# Substitutions in a nanobody against a Desulfovibrionaceae PAS domain protein

The target was a PAS domain-containing protein from Desulfovibrionaceae, possibly a single domain of it.

Target sequence: MAHVQPEILESFKLMWNLYPSPVFLVHKDRDILATNKAAQGLGINAGIKCHSLCENQKVCPGCKANVSLKKNEGVRQLAFSSYSNMFMDGYWIPVDGVDDVYVHFGNDITEYVKPELLEGQK

Starting nanobody: ELQLVESGGGLVQAGGSLTVSCAASGFPVSTGVNGWSRQAPGKERELVAYIVWYGYTDYEDTVKGRFTISRDNAKNTLYLQMNSLKPEDTAMYYCARLRGWTPGPDYWGQGTQVTVSG

The predicted pose of the binder on its target:
Amino acid sequence: MAHVQPEILESFKLMWNLYPSPVFLVHKDRDILATNKAAQGLGINAGIKCHSLCENQKVCPGCKANVSLKKNEGVRQLAFSSYSNMFMDGYWIPVDGVDDVYVHFGNDITEYVKPELLEGQK
Amino acid sequence: ELQLVESGGGLVQAGGSLTVSCAASGFPVSTGVNGWSRQAPGKERELVAYIVWYGYTDYEDTVKGRFTISRDNAKNTLYLQMNSLKPEDTAMYYCARLRGWTPGPDYWGQGTQVTVSG
């Protein structure tokens, strides 16, 4: 499993633990390094690959982590996930000054999406 | 259209067991977050158990160890196995399809009555 300095783990918990939606600290190889309280409440903990959540043996469809890390920029993508049945406002955000590590989260915005956009997600 | 039809409720003695079922149509129970809520007389509806698309389950504290949620994806059916039933478990039990990461019922069926006597 990939490792990161303990102070990065503590900073992640300090900033995100009470964020009301799941947040993950992830290595470029897709190891989950840390999760916040909301993620833990859904059974998502460090030590697994993030793509296990989309039931994929490889990177989830539409994952922007490599783009985000290569550009060293936060990336936002809105997408429907048929597995979770959610329209997700998703983010991948490199940790400034820390190679190969990013924060990933997405908020479920399904209730704000126009119905015709949901019907087009077949 | 989405439909949820509960069945299997009834009268049972305290300490007994009962399984309620939910036949779903219009969506696969293997997707999203699905579960069971209940409403006792004079009380608010409460989430009892849920199952997430990747298989994680969790339970309301007073039913942990006694109730088990499961699904049969081939039959598109959810189940709630209830053991060691108590009079306090008396309620209308609703199958639910939940919204988002923080589960709350978005859609539910007509319910099935479970009555625990003794």

The site combined hydrophobic side chains (Pro22, Leu42, Met86, Met88) with accessible backbone at Gly41, Leu42, Leu53 and Tyr83, and the acidic Glu111. Numbering is sequential along each chain and follows no antibody scheme. All structures and binding effects here were computed, not measured.

In the starting model, Gly32 of the nanobody's CDR1 paired its backbone with target Tyr83. CDR2 supplied the aromatic Tyr50, Trp53, Tyr54 and Tyr56. In CDR3, Arg97 lay against target Asn85, Arg99 formed a salt bridge with target Glu111, and Trp101 covered the hydrophobic patch.

## Trial 1: G100L and P103K

G100L with P103K was predicted to improve binding, and the variant became the baseline. Gly100 had only grazed target Met86, whereas leucine rested on both Met86 and Leu42; Lys103 gained a marginal contact with target Leu42. Binder Thr31 also settled against target Tyr83, but Tyr50 lost its hydrogen bond to target Gly41, and Trp101 left target Met86 and Met88. Neither substitution could be credited alone.

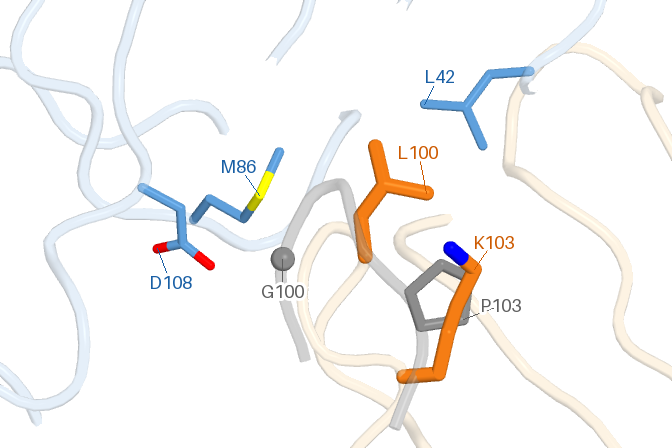
G100L and P103K beside target Leu42, Met86 and Asp108, with old side chains gray, new ones orange and target residues blue. Dashes in these pictures mark polar contacts in a single prediction; the text follows the consensus of the predictions, so the two can differ.

## Trial 2: Y56H, R99T and L100V

With Y56H, R99T and L100V, predicted binding was greatly reduced, and no reliable binding geometry emerged. Threonine could not replace the arginine's salt bridge to target Glu111, and the smaller histidine and valine probably covered target Leu42 less well.

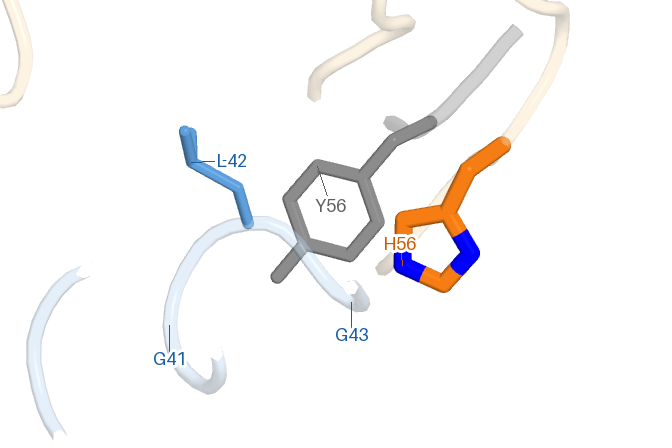
Y56H beside target Gly41, Leu42 and Gly43.

## Trial 3: W53L and D106N

W53L with D106N was strongly disfavored by the calculation, which could not place the nanobody with confidence. Binder Trp53 had hydrogen-bonded to the backbone of target Leu53 while lying against Tyr83, Ser84 and Met86. Leucine lacks both the indole NH and the broad ring, making it the likelier cause, since Asp106 had only brushed target Asn85.

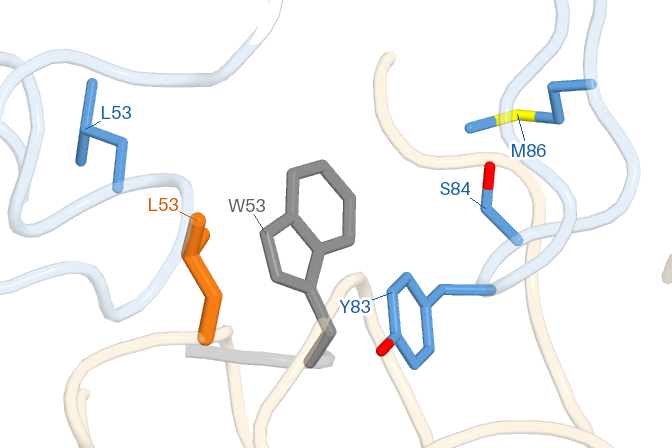
W53L among target Leu53, Tyr83, Ser84 and Met86.

## Trial 4: G32K, Y56S and R97L

The G32K, Y56S and R97L variant was predicted to bind far more weakly, in an uncertain orientation. Lysine may have crowded the backbone pairing with target Tyr83. Serine also removed the ring over target Leu42 and Gly43, and leucine offered the target's polar Asn85 only hydrocarbon.

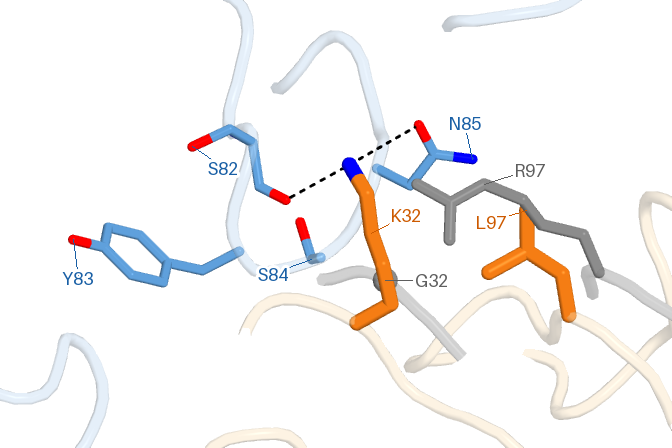
G32K and R97L near target Ser82, Tyr83, Ser84 and Asn85.

## Trial 5: Y56F

Y56F alone improved predicted binding and was carried forward. In the baseline, Tyr56 had hydrogen-bonded to the backbone of target Gly41 and rested on Leu42 and Gly43. Phenylalanine gave up that bond and lay against the whole stretch, suggesting that the ring mattered more than its hydroxyl.

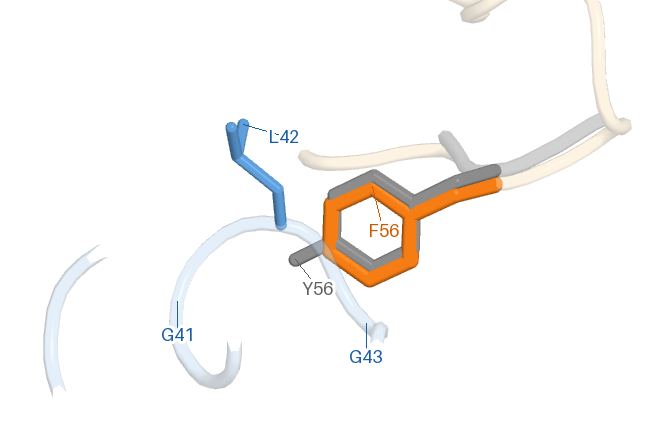
Y56F against target Gly41, Leu42 and Gly43.

## Trial 6: W53L, R97L and R99E

Together, W53L, R97L and R99E were predicted to impair binding severely, leaving no dependable model of the complex. Besides losing the indole and the arginine beside target Asn85, the nanobody now offered an acid to target Glu111, plausibly turning attraction into repulsion.

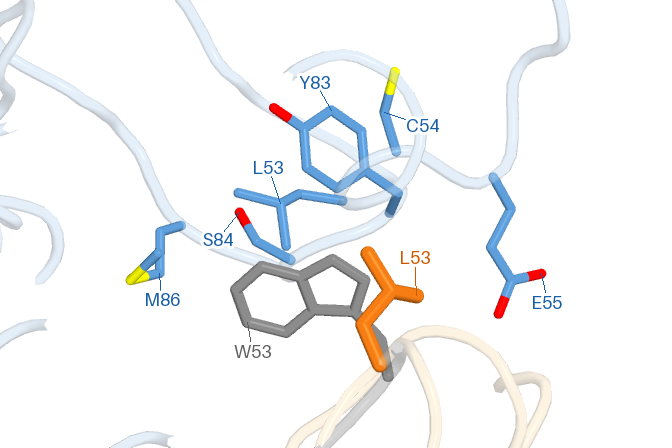
W53L, overlaid on the baseline pose, near target Leu53, Tyr83, Ser84 and Met86.

## Trial 7: G32F, F56W and L100F

G32F, F56W and L100F sharply reduced predicted binding, and the interface was unresolved. Each added bulk where the baseline already met the target: at the Tyr83 backbone, along Gly41 to Gly43, and over Leu42 and Met86. Crowding was a reasonable inference, though its source was not isolated.

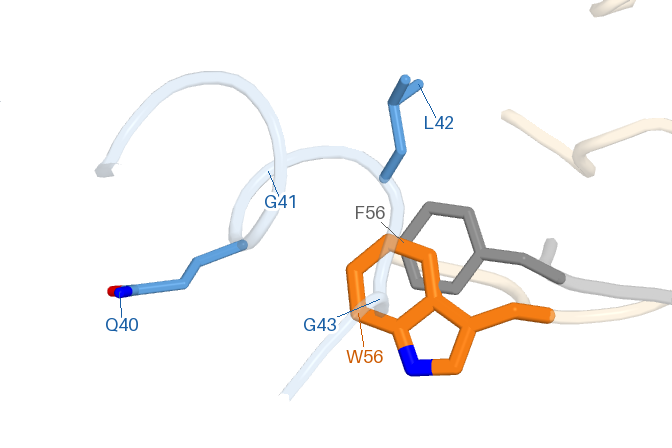
F56W beside target Gln40, Gly41, Leu42 and Gly43.

## Trial 8: W53R, F56R and K103M

The combination of W53R, F56R and K103M was heavily disfavored by the calculation and gave no trustworthy placement. Flexible, charged arginines probably substituted poorly for the rings lying on target Tyr83 and Leu42. Lys103 had made little contact to lose.

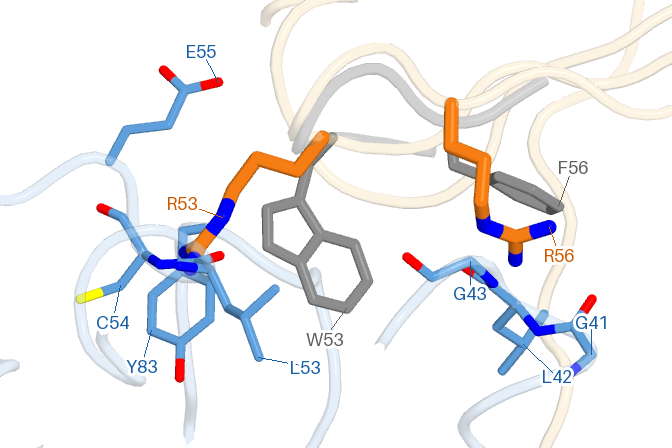
F56R and W53R, overlaid on the baseline pose, near target Leu42, Leu53 and Tyr83.

## Trial 9: V52I, L100G and T102S

With V52I, L100G and T102S, the nanobody was predicted to bind more tightly and became the baseline. Ile52 reached target Leu42, where the shorter valine had made no lasting contact. The restored Gly100 only skimmed target Met86 and Asp108, while binder Trp101 regained Met86 and left target Ser21. Leucine and tryptophan may therefore have competed for the same surface. Position 102 stayed clear of the target before and after.

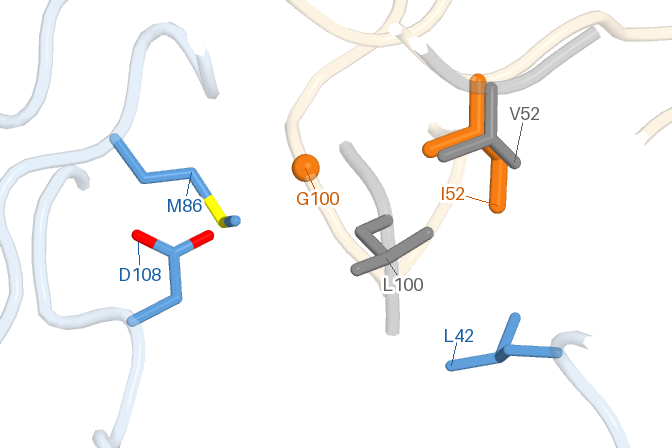
L100G and V52I near target Leu42, Met86 and Asp108.

## Trial 10: W53F, F56Y and K103P

W53F, F56Y and K103P were predicted to impair binding greatly, with no convincing pose. Tyr56 and Pro103 had both been compatible with the starting interface, which pointed toward W53F. Phenylalanine is aromatic but cannot donate a hydrogen bond to the backbone of target Leu53.

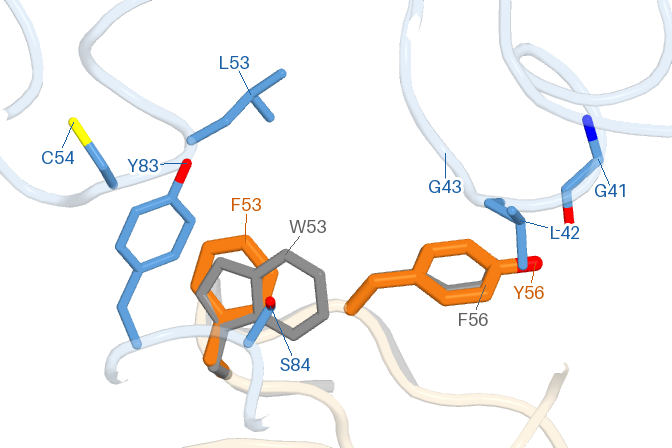
W53F and F56Y, overlaid on the baseline pose, near target Leu42, Leu53 and Tyr83.

## Trial 11: W53F, Y54N and F56Y

After W53F, Y54N and F56Y, predicted binding was much reduced and the complex poorly defined. Binder Tyr54 had hydrogen-bonded to the backbone of target Leu42 and leaned on Ile44 and Leu53. Asparagine was probably too short to do both, compounding the loss of the neighboring indole.

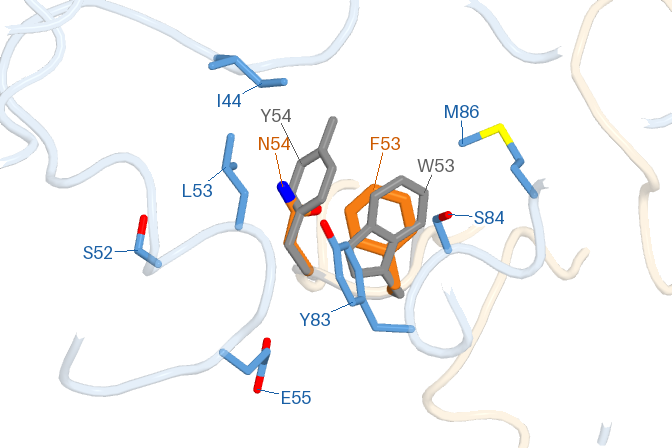
W53F and Y54N, overlaid on the baseline pose, near target Ile44, Leu53 and Tyr83.

## Trial 12: G32P and W101Y

The G32P and W101Y variant was predicted to bind much more weakly and could not be positioned reliably. Proline restricts the backbone and lacks an amide hydrogen, either of which could have upset pairing with target Tyr83. Tyrosine also offered less surface than tryptophan to target Pro22, Leu42 and Met86.

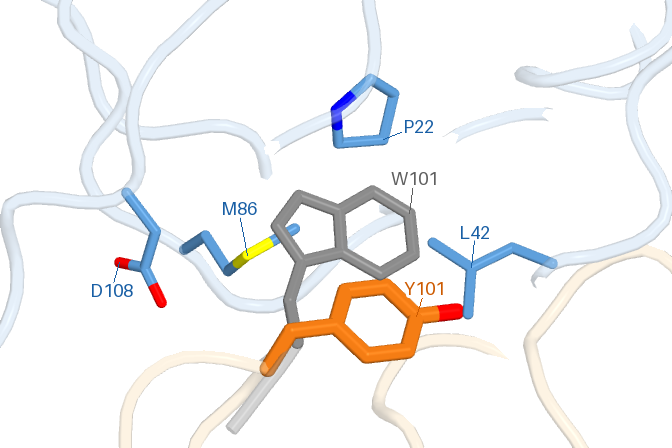
W101Y, overlaid on the baseline pose, near target Pro22, Leu42, Met86 and Asp108.

## Trial 13: T31M, I52F and W53M

T31M, I52F and W53M were strongly disfavored by the calculation, and their contacts remained uncertain. Met53 kept hydrophobic character without the indole's shape or hydrogen bond. The larger residues at 31 and 52 may also have fitted poorly against target Tyr83 and Leu42.

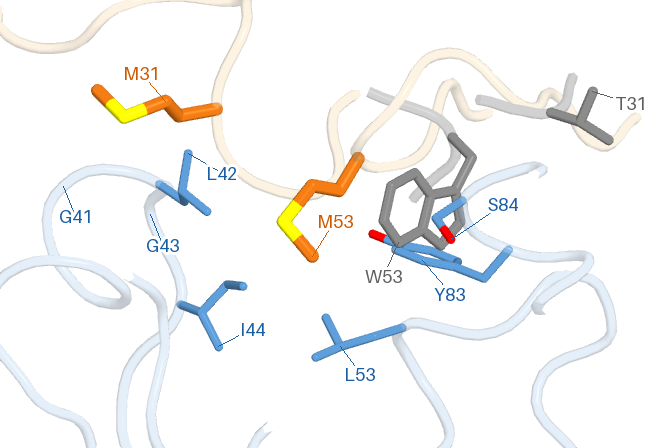
W53M and T31M near target Leu42, Leu53, Tyr83 and Ser84.

## Trial 14: W53P, F56S and R97H

For W53P, F56S and R97H, predicted binding was greatly reduced, without a credible docking arrangement. CDR2 lost the rings that had covered target Tyr83 and Leu42, proline may have distorted the loop, and histidine may have fallen short of target Asn85.

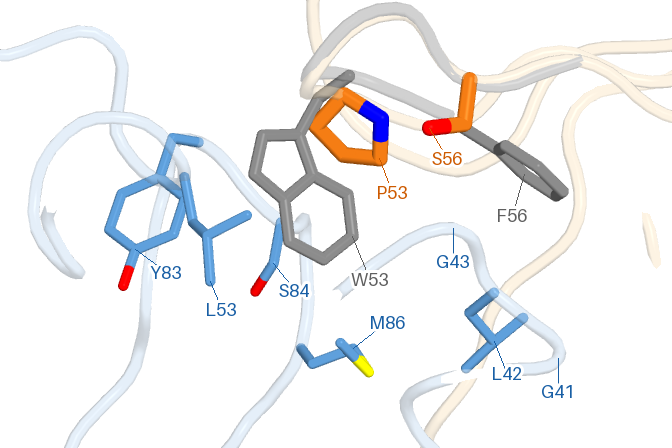
W53P and F56S, overlaid on the baseline pose, near target Leu42, Leu53, Tyr83 and Met86.

## Trial 15: Y50F and Y54H

Y50F with Y54H was predicted to impair binding severely, leaving the orientation in doubt. Tyr50 had made only glancing contact with target Leu42, so Y54H seemed the likelier cause. Histidine's shorter reach may not have preserved the hydrogen bond to that residue's backbone.

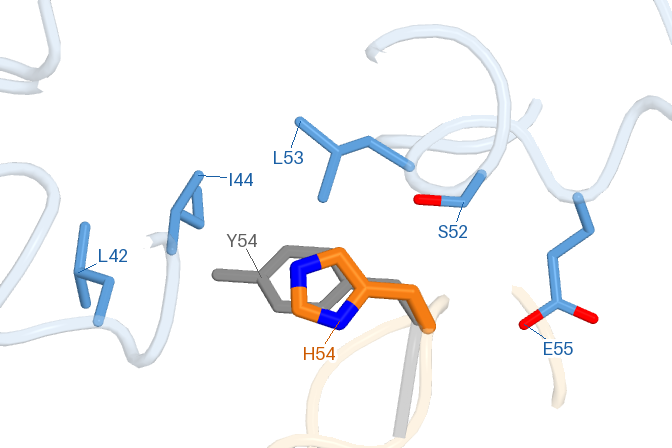
Y54H, overlaid on the baseline pose, near target Leu42, Ile44 and Leu53.

## Trial 16: G32V and F56S

With G32V and F56S, the nanobody was predicted to bind far more weakly, and no clear interface formed. Branched valine may have obstructed the close backbone approach to target Tyr83, while serine could hardly replace a ring along target Gly41 to Gly43.

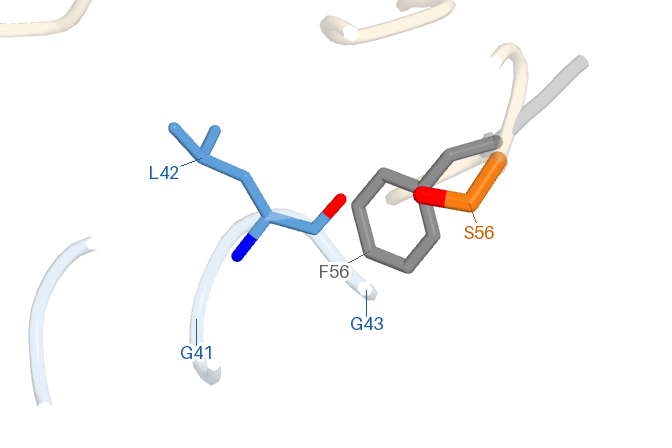
F56S, overlaid on the baseline pose, beside target Gly41, Leu42 and Gly43.

## Trial 17: I52V, F56Y and D106L

I52V, F56Y and D106L were favored by the calculation and were kept. Val52 only grazed target Leu42, Tyr56 retained packing on Leu42 and Gly43 but not Gly41, and Leu106 lightly touched target Asn85. Those local changes hardly explained the gain. It may have come through binder Trp101, which added packing against target Ser21 and Met88 and a hydrogen bond to the backbone of target Gly106.

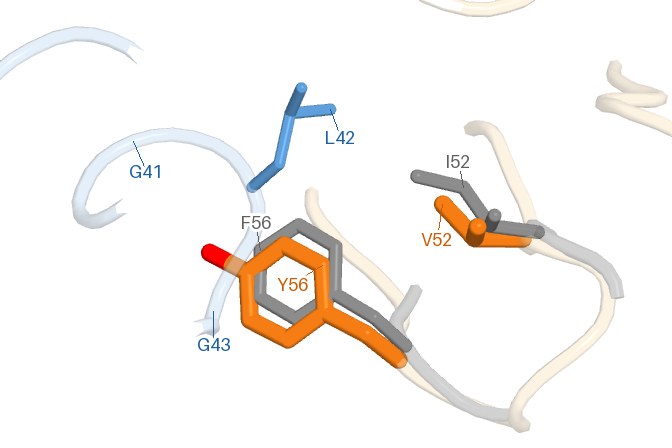
F56Y and I52V beside target Gly41, Leu42 and Gly43.

## The resulting design: T102S, P103K and D106L

Trial 17 gave the best design, predicted to bind far more tightly than the start and with a confidently modelled interface. Positions 52, 56 and 100 had reverted, leaving T102S, P103K and D106L, none of which was tested alone. Of these, only Lys103 packed against the target, at Leu42.

Final nanobody: ELQLVESGGGLVQAGGSLTVSCAASGFPVSTGVNGWSRQAPGKERELVAYIVWYGYTDYEDTVKGRFTISRDNAKNTLYLQMNSLKPEDTAMYYCARLRGWSKGPLYWGQGTQVTVSG

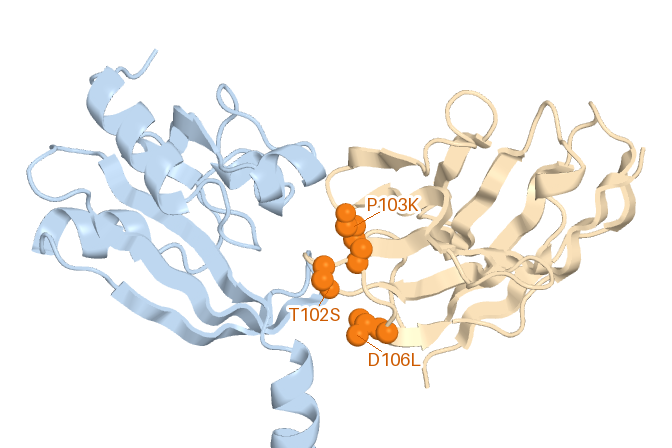
The final complex, with the target pale blue, the nanobody pale orange and side chains differing from the start as orange spheres.

## What this target wants from a binder

The predictions favored aromatic side chains that combined packing with a hydrogen bond to target backbone: Trp53 to Leu53, Tyr54 to Leu42, and Trp101, spread over the hydrophobic patch, to Gly106. Binder position 56 suited phenylalanine or tyrosine over target Leu42 and Gly43; phenylalanine won the direct comparison, although the best design carried tyrosine. Every favored design also kept Gly32 against target Tyr83, Arg97 beside target Asn85 and Arg99 opposite target Glu111.

There was room for variation at binder positions 52 (valine or isoleucine), 100 (glycine or leucine), 102, 103 and 106. The predictions argued against adding a side chain at 32, replacing the rings at 53, 54 or 101, using small, charged or oversized residues at 56, and removing either arginine. Because those substitutions always came with others, their individual costs remained inferences.